# A nanobody against a helix-hairpin-helix protein

A glutamate near the end of a helix marks this site, offering both a charged side chain and a backbone to bond with. It belongs to the target, a helix-hairpin-helix DNA-binding motif class 1 domain-containing protein from unclassified Candidatus Rokubacteria.

Target sequence: MNGHARDGRHQEKAAVTDHPAININTADVKSLMTLDGVGRKVAEKIVEYREAHGPFKKPDDVRKVDGIGGGLWERNRERIVVK

Starting nanobody: QVQLVESGGGPVEAGGSLRLSCAASGRTSSLYAMAWFRQAPGKEREFLSVLFWRTGYTSIADSVKGRFTMSRDPAKITVYLQMNGLKPEDTAVYYCAATTRPGGPTIRAEERYADWGQGTQVTVSS

Predicted structure:
């Protein structure tokens, strides 16, 4: 964080470690719905996708799910993990 | 319990097409997924496709991708398997299956499905 305060320099990407990460391979529908712009139907599609195709290999593979475009991915990319 | 009735099987020449139907009845309000399997003589039951009921999302096994498609009619609570380019090796009894549970064994495993139809025979002649 705090190399970040005197800034303008380069450090806009200070880690925000207090945001809960969502593991898209294990999260239930309720947890997935905490992602910005993810309602129940999109959350169900994430679960169905991983059931049909196996676990996601990379976080940005979530964009393969119908209803998740680049904008929604970008809003949530810092919270989406695979483990 | 969900009751399942398949129809549409029968003899067909190689290269031909058939559409199988599976009508669901009974306690269908909690349907999660419906699937097609087949079993050829002397072989284990093989997963072909699944449709997730709330979303309509489908997935199809690689062995039949490009030839078979799965679809539904929500008003009739019915799923279909459209089979094109049929080959003698497609000869089998085709089964419809359903689960009302979102978790459990992999969606491709027959153990995932609690309810099964009687099966319909497809015979592809050369």
């Amino acid at each position: 964080m705090n190399g970040h305060a005197r800034d303008g320099r380069h450090q806009e990407k200070a880690a925000v470690t207090d945001h809960p990460a969502i593991n898209i391979n294990t999260a239930d529908v309720k947890s997935l719905m905490t992602l910005d712009g993810v309602g129940r139907k999109v959350a169900e599609k994430i679960v169905e996708y991983r059931e049909a195709h196996g676990p996601f290999k990379k976080p940005d593979d979530v964009r393969k799910v119908d209803g998740i475009g680049g904008g929604l991915w970008e809003r949530n990319r810092e919270r989406i993990v695979v483990k | 319990q969900v009751q399942l009735v398949e129809s549409g099987g029968g003899p067909v020449e190689a290269g031909g097409s058939l559409r199988l139907s599976c009508a669901a009845s009974g306690r269908t309000s909690s349907l999660y997924a419906m699937a097609w399997f087949r079993q050829a003589p002397g072989k284990e039951r093989e997963f072909l496709s699944v449709l997730f009921w709330r979303t309509g999302y489908t997935s199809i096994a690689d062995s039949v991708k490009g030839r078979f498609t799965m679809s539904r009619d929500p008003a009739k609570i019915t799923v279909y398997l459209q089979m094109n380019g049929l080959k003698p090796e497609d000869t089998a009894v085709y089964y419809c299956a359903a689960t009302t549970r979102p978790g459990g064994p992999t969606i491709r495993a027959e153990e995932r499905y609690a309810d099964w139809g009687q099966g319909t025979q497809v015979t592809v002649s050369s």

Every structure and binding outcome here is computed rather than measured. Numbering is sequential along each chain, not by antibody convention.

The glutamate is target E51, initially met by binder Y32 in CDR1 and R112 in CDR3. CDR2 lies against target E44, K45, E48 and H53. Each mutant alters the binder and is compared with the working design, the best so far.

## P102F+I107F

Both CDR3 residues graze target E51, and I107 also brushes A52. The mutant is predicted to bind more loosely than the working design. It has no reliable pose, and two added rings may crowd the loop.

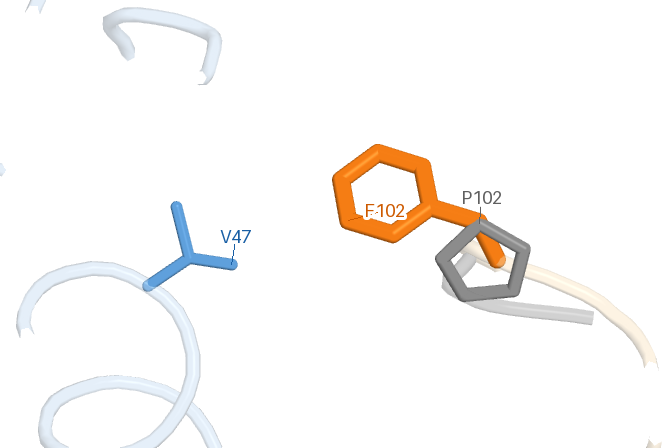
P102F overlaid on the earlier pose near target V47, with the old side chain gray, the new one orange and target residues blue. In every panel, a dashed line is a polar contact in that particular model; the discussion ignores those that don't recur across predictions.

## Y57L+P105W

In CDR2, Y57 rests against target E48 and H53, hydrogen bonding to the latter. P105 in CDR3 makes no lasting contact. The mutant's predicted binding outperforms the working design, and both substitutions are kept. L57 shifts to target K45, while W105 covers N25, R50, G54 and P55. Tryptophan's broad ring plausibly buries surface beyond proline's reach, though either change could contribute.

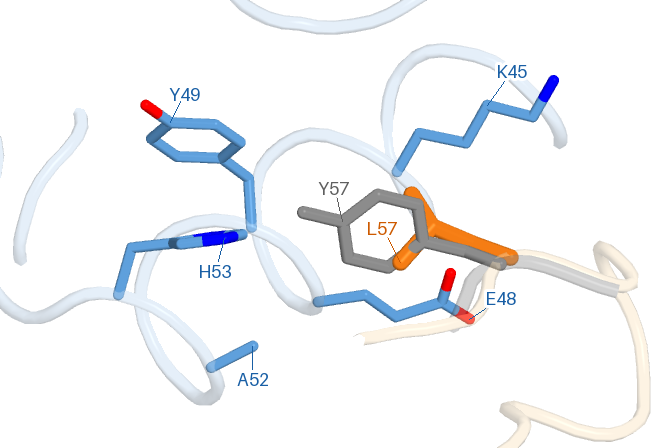
Y57L beside target K45, E48 and H53.

## T58V+S59Y

In CDR2, T58 has no steady partner and S59 skims target A52 and H53. The pair appears binding-neutral in the prediction and is set aside. Y59 settles against both residues, V58 remains unengaged, and binder T106 and I107 gain hydrogen bonds to the target E51 backbone. However, W105 leaves target N25, R50 and G54, so gains and losses may cancel.

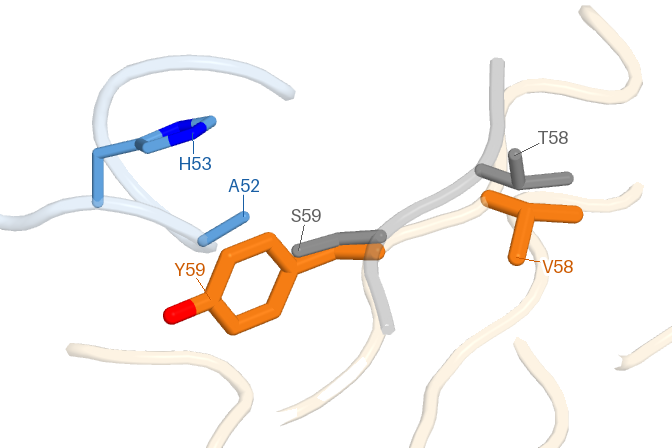
S59Y and T58V with target A52 and H53.

## F52V+I107S

F52 in CDR2 lies against target E48 and A52, and I107 now against E51 and A52. With F52V+I107S, the binder is predicted to hold the target far less firmly. No dependable pose emerges. Both side chains shrink, probably removing nonpolar cover around target A52.

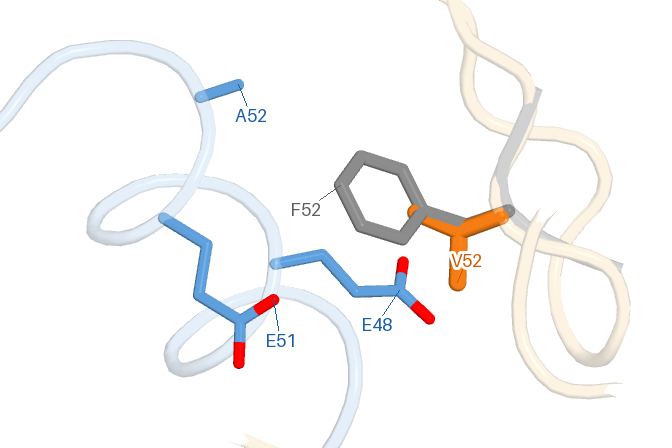
F52V overlaid on the earlier pose, with target E48, E51 and A52.

## L57R+S59Y+G103N

L57 contacts target K45, S59 brushes A52 and H53, and G103 in CDR3 hydrogen bonds to E51 through its backbone. Modelled binding is looser than the working design's. The pose is uncertain, so the contacts offer no explanation and no single substitution can be blamed.

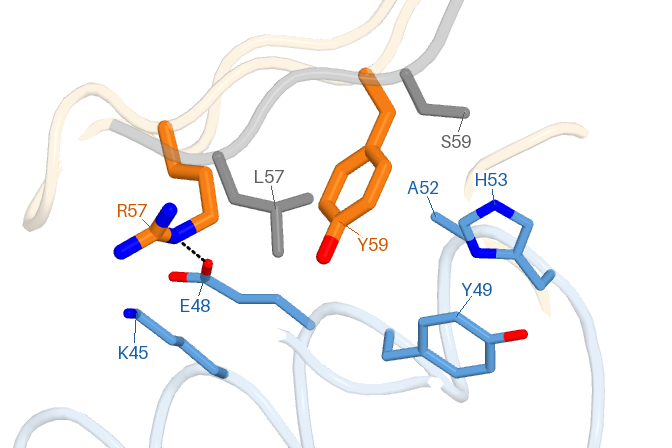
L57R and S59Y near target K45, E48, A52 and H53.

## F52R+R54N

F52 covers target E48 and A52. Its CDR2 neighbor R54 forms a salt bridge with target E44, although it also lies near the like-charged R40. The mutant's computed binding falls far short of the working design, with no credible pose. Giving up both aromatic packing and an ion pair is a likely cause.

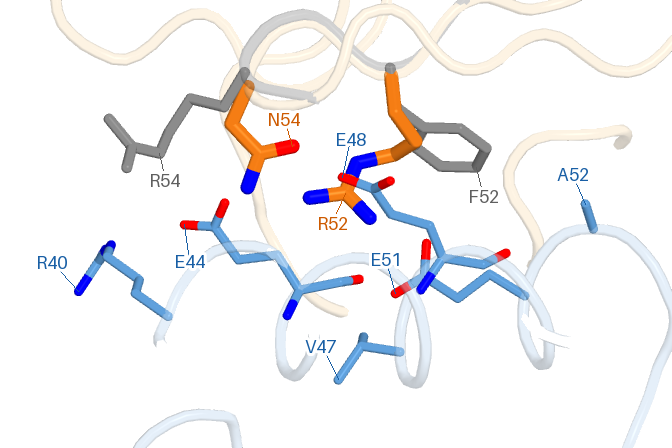
F52R and R54N overlaid on the earlier pose, near target R40, E44, E48 and A52.

## W105T+I107Y

W105 spans target N25, R50, G54 and P55, while I107 contacts E51 and A52. Together, the substitutions are predicted to strongly disfavor binding. The model cannot place the binder with confidence. Threonine is probably too small to replace tryptophan, and tyrosine may fit poorly at 107.

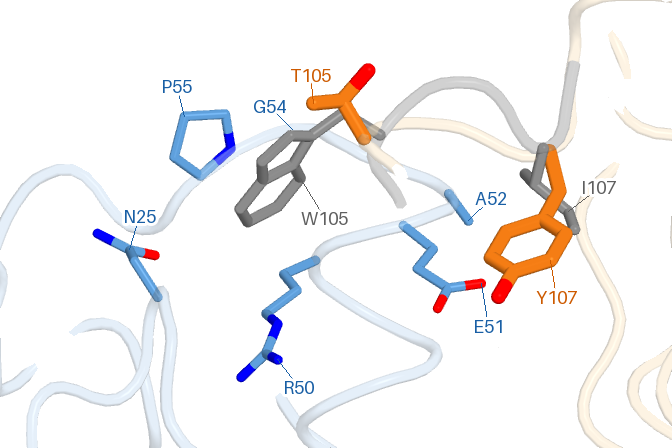
W105T and I107Y overlaid on the earlier pose, with target R50, E51, A52, G54 and P55.

## Y32S+R108Q

Y32 touches and hydrogen bonds to target E51, and R108 in CDR3 bonds to the target A52 backbone. With these substitutions, the predicted hold is far weaker, and the pose is unresolved. Both replacements are polar but shorter, so they may not reach the same partners.

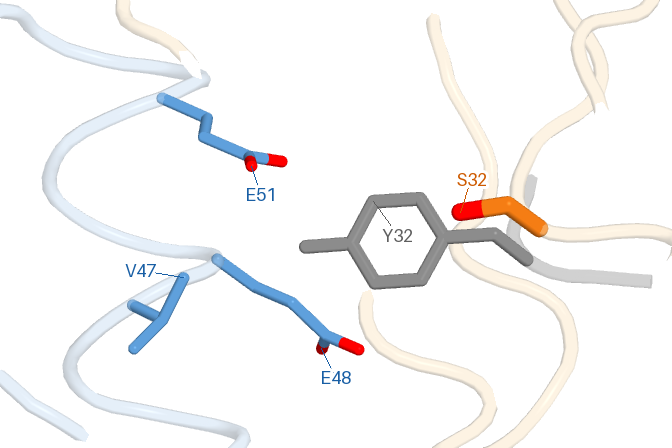
Y32S near target V47, E48 and E51.

## L57Y+I107F

L57 leans on target K45, and I107 on E51 and A52. The mutant is expected to bind far more loosely and lacks a trustworthy pose. Since the starting design accommodates Y57, suspicion falls on F107, though tyrosine might also suit the altered interface less well.

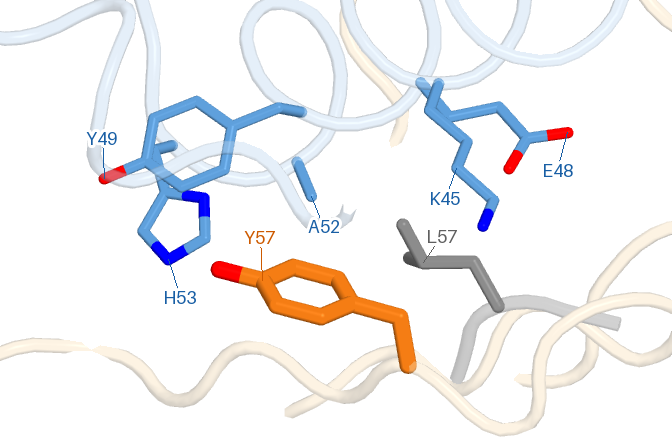
L57Y beside target K45, E48 and H53.

## G104L+I107K

G104 in CDR3 only grazes target E51, while I107 sits against E51 and A52. Predicted binding underperforms the working design. No settled pose is available, and the contacts leave the decline unexplained.

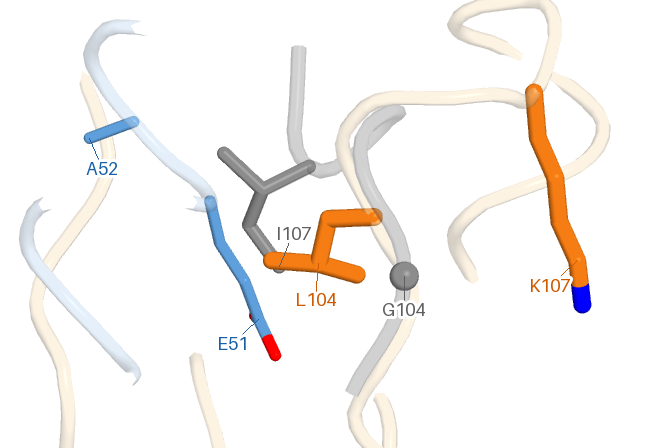
I107K and G104L overlaid on the earlier pose, with target E51 and A52.

## F52D+G104W

F52 rests on target E48 and A52, and G104 lightly touches E51. In the prediction, this pair appears to disfavor binding heavily, leaving no clear pose. Aspartate removes the ring and brings negative charge toward target E48, a likely repulsion. The bulk of W104 may add strain.

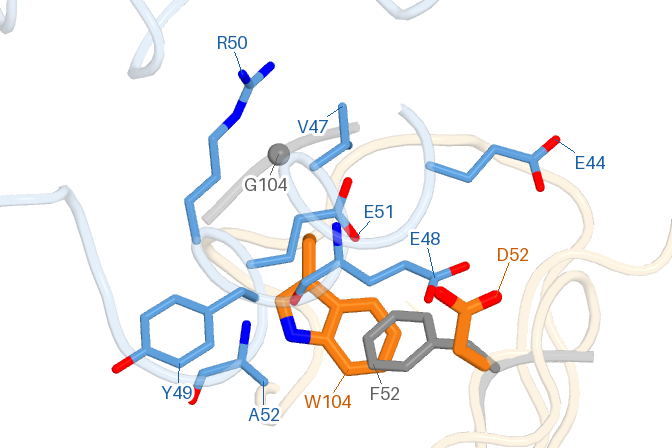
F52D and G104W overlaid on the earlier pose, near target E48, E51 and A52.

## T55Q+R108F

T55 in CDR2 contacts target K45 and hydrogen bonds to E48, against which it also packs. R108 bonds to the target A52 backbone. The mutant is modelled as holding the target much less firmly, in no definite orientation. Phenylalanine's side chain cannot donate a hydrogen bond, and glutamine may be too long for threonine's place.

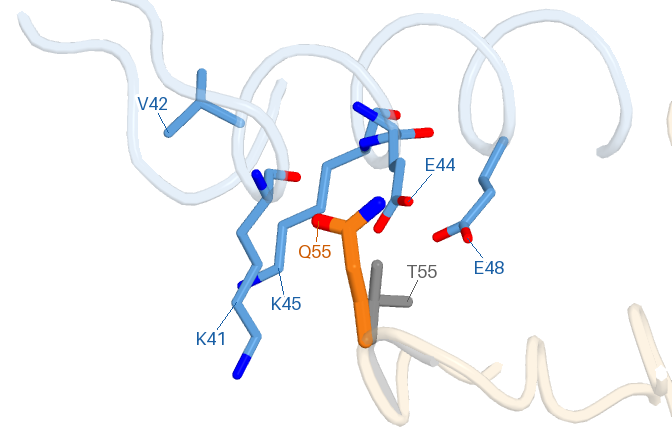
T55Q overlaid on the earlier pose, near target K45 and E48.

## R54K+G103Y

R54 pairs with target E44, and the G103 backbone bonds to E51. Binding is predicted to be looser than the working design's, and the pose is doubtful. Lysine keeps the charge but lacks arginine's flat, multi-donor tip, which may matter. Alternatively, tyrosine may crowd CDR3.

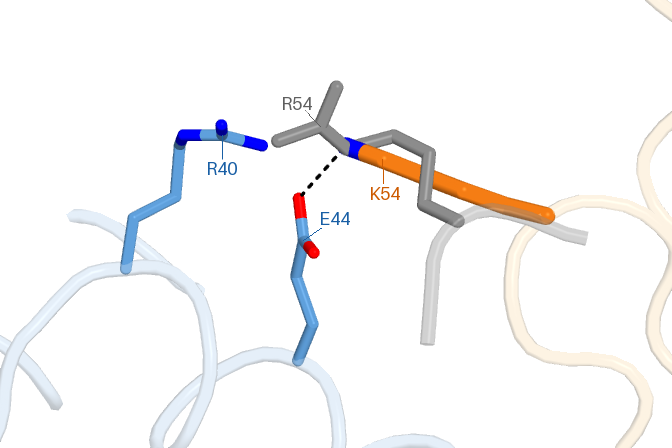
R54K with target R40 and E44.

## Y32F+R112Y

Both residues engage target E51, Y32 by a hydrogen bond and packing, R112 by a salt bridge. The mutant greatly underperforms the working design in predicted binding and has no convincing pose. Removing a hydroxyl and a positive charge together probably leaves the carboxylate short of partners.

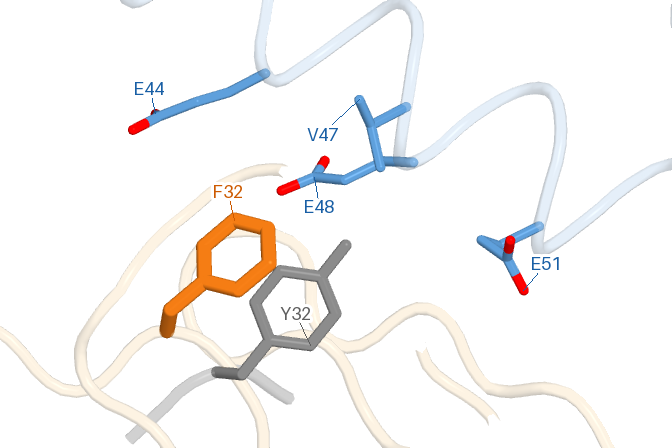
Y32F near target E48 and E51.

## T58V+I107K

T58 has no regular contact, while I107 lies against target E51 and A52. As a pair, the substitutions are predicted to favor binding, and both are carried forward. K107 packs against target E51, forms a salt bridge with it and bonds to it backbone to backbone, while binder R112 loses its own bridge. Binder R108 gains contact with target A52 and a hydrogen bond to H53.

Lysine suits an acidic partner, and V58 still has no steady contact. Yet I107K also occurs in the poorer G104L+I107K mutant, so any benefit seems to depend on its surroundings.

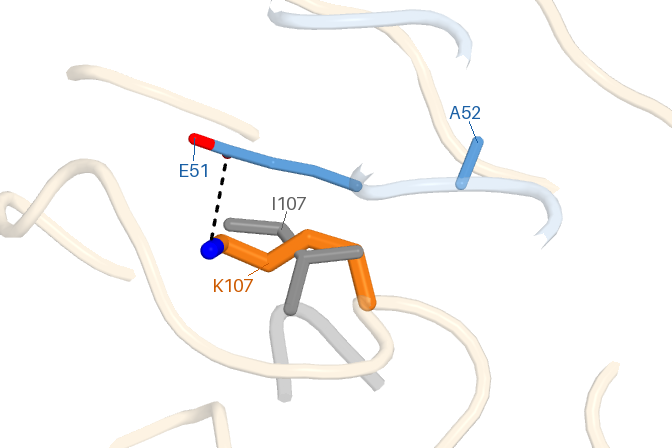
I107K with target E51 and A52.

## W105Y+K107L

W105 now covers target R50, E51, G54 and P55, and K107 is paired with E51. With W105Y+K107L, the computed hold is far weaker, and no firm pose remains. A smaller ring and a lost charge could each be responsible.

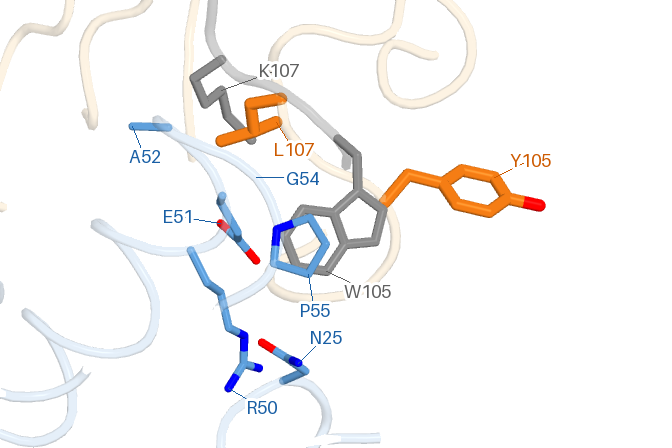
W105Y and K107L near target R50, E51, G54 and P55.

## L57R+G103N+G104L

L57 touches target K45, the G103 backbone bonds to E51, and G104 skims that same glutamate. The mutant is predicted to bind more tightly and becomes the working design.

R57 forms salt bridges with target E44 and E48 and lies along K45. N103 retains the backbone bond to target E51, and L104 adds its own, along with packing. Binder W105 gains hydrogen bonds to the target backbone at R50 and E51, and binder V50 meets target A52. Meanwhile, T55 loses its packing and K107 its backbone bond.

Arginine plausibly suits the two glutamates, which lie one helical turn apart. Still, all three substitutions appear in earlier, poorer mutants, so the credit belongs to this combination in this background.

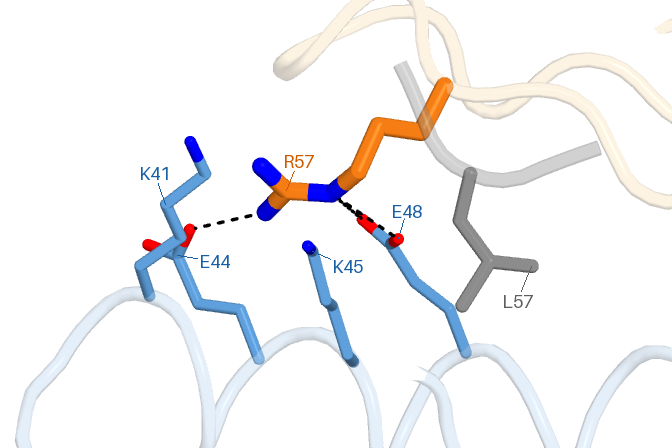
L57R with target E44, K45 and E48.

## S59Y+R101T

S59 now hydrogen bonds to target H53, while R101 in CDR3 has no stable contact. The mutant's predicted binding surpasses the working design, and both substitutions stay. Y59 hydrogen bonds to target E48 and packs against E48, Y49 and A52, whereas T101 remains unengaged. Tyrosine's ring and hydroxyl seem suited to this mixed surface. Earlier S59Y mutants bring no gain, however, so context or an indirect effect of T101 may matter.

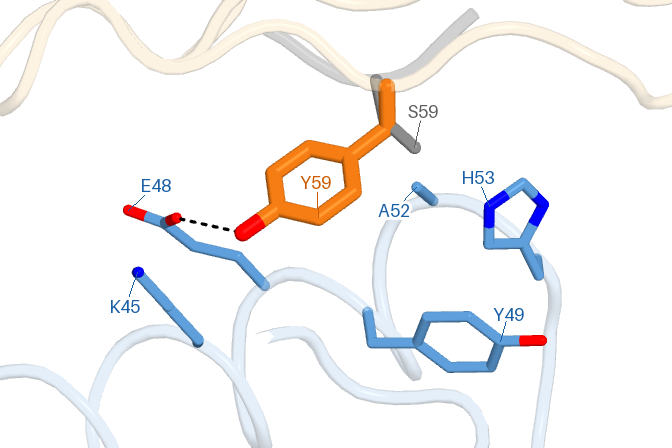
S59Y among target E48, Y49, A52 and H53.

## What the target wants

The best design overall carries Y57R+T58V+S59Y+R101T+G103N+G104L+P105W+I107K. Its modelled interface is confident, and its predicted binding is far better than the starting nanobody's.

Final sequence: QVQLVESGGGPVEAGGSLRLSCAASGRTSSLYAMAWFRQAPGKEREFLSVLFWRTGRVYIADSVKGRFTMSRDPAKITVYLQMNGLKPEDTAVYYCAATTTPNLWTKRAEERYADWGQGTQVTVSS

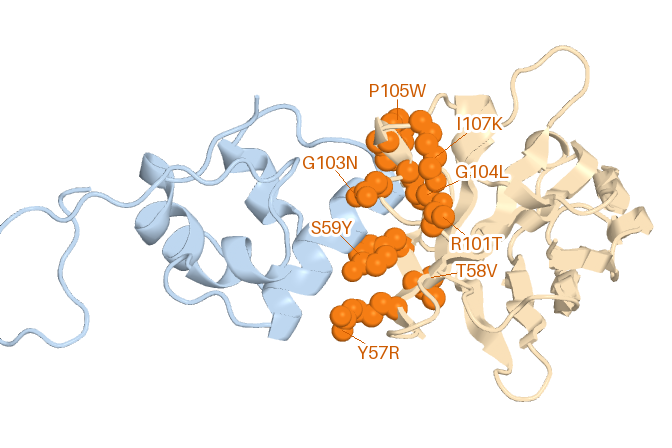
The final complex, with the target pale blue, the binder pale orange and changed side chains as orange spheres.

The predictions favor positive charge and hydrogen-bond donors along the target's acidic helix. Binder R54 and R57 pair with target E44, while R57, T55 and Y59 engage E48. Target E51 takes hydrogen bonds from the binder's Y32 and the backbone of N103 and L104. Binder K107 is retained, though it is not among the final model's main contacts.

They also favor nonpolar cover. Binder V50, F52 and Y59 surround the small target A52, and W105 lays a large ring over target H53, G54 and P55 while bonding to the nearby backbone.

The changes to avoid, by these predictions, are small or charged residues at binder position 52, smaller ones at 105, aromatics at 107, and loss of the donors at 32 and 108 or the arginine at 54. Each warning comes from combined substitutions, and a residue that fares poorly in one combination can be favored in another.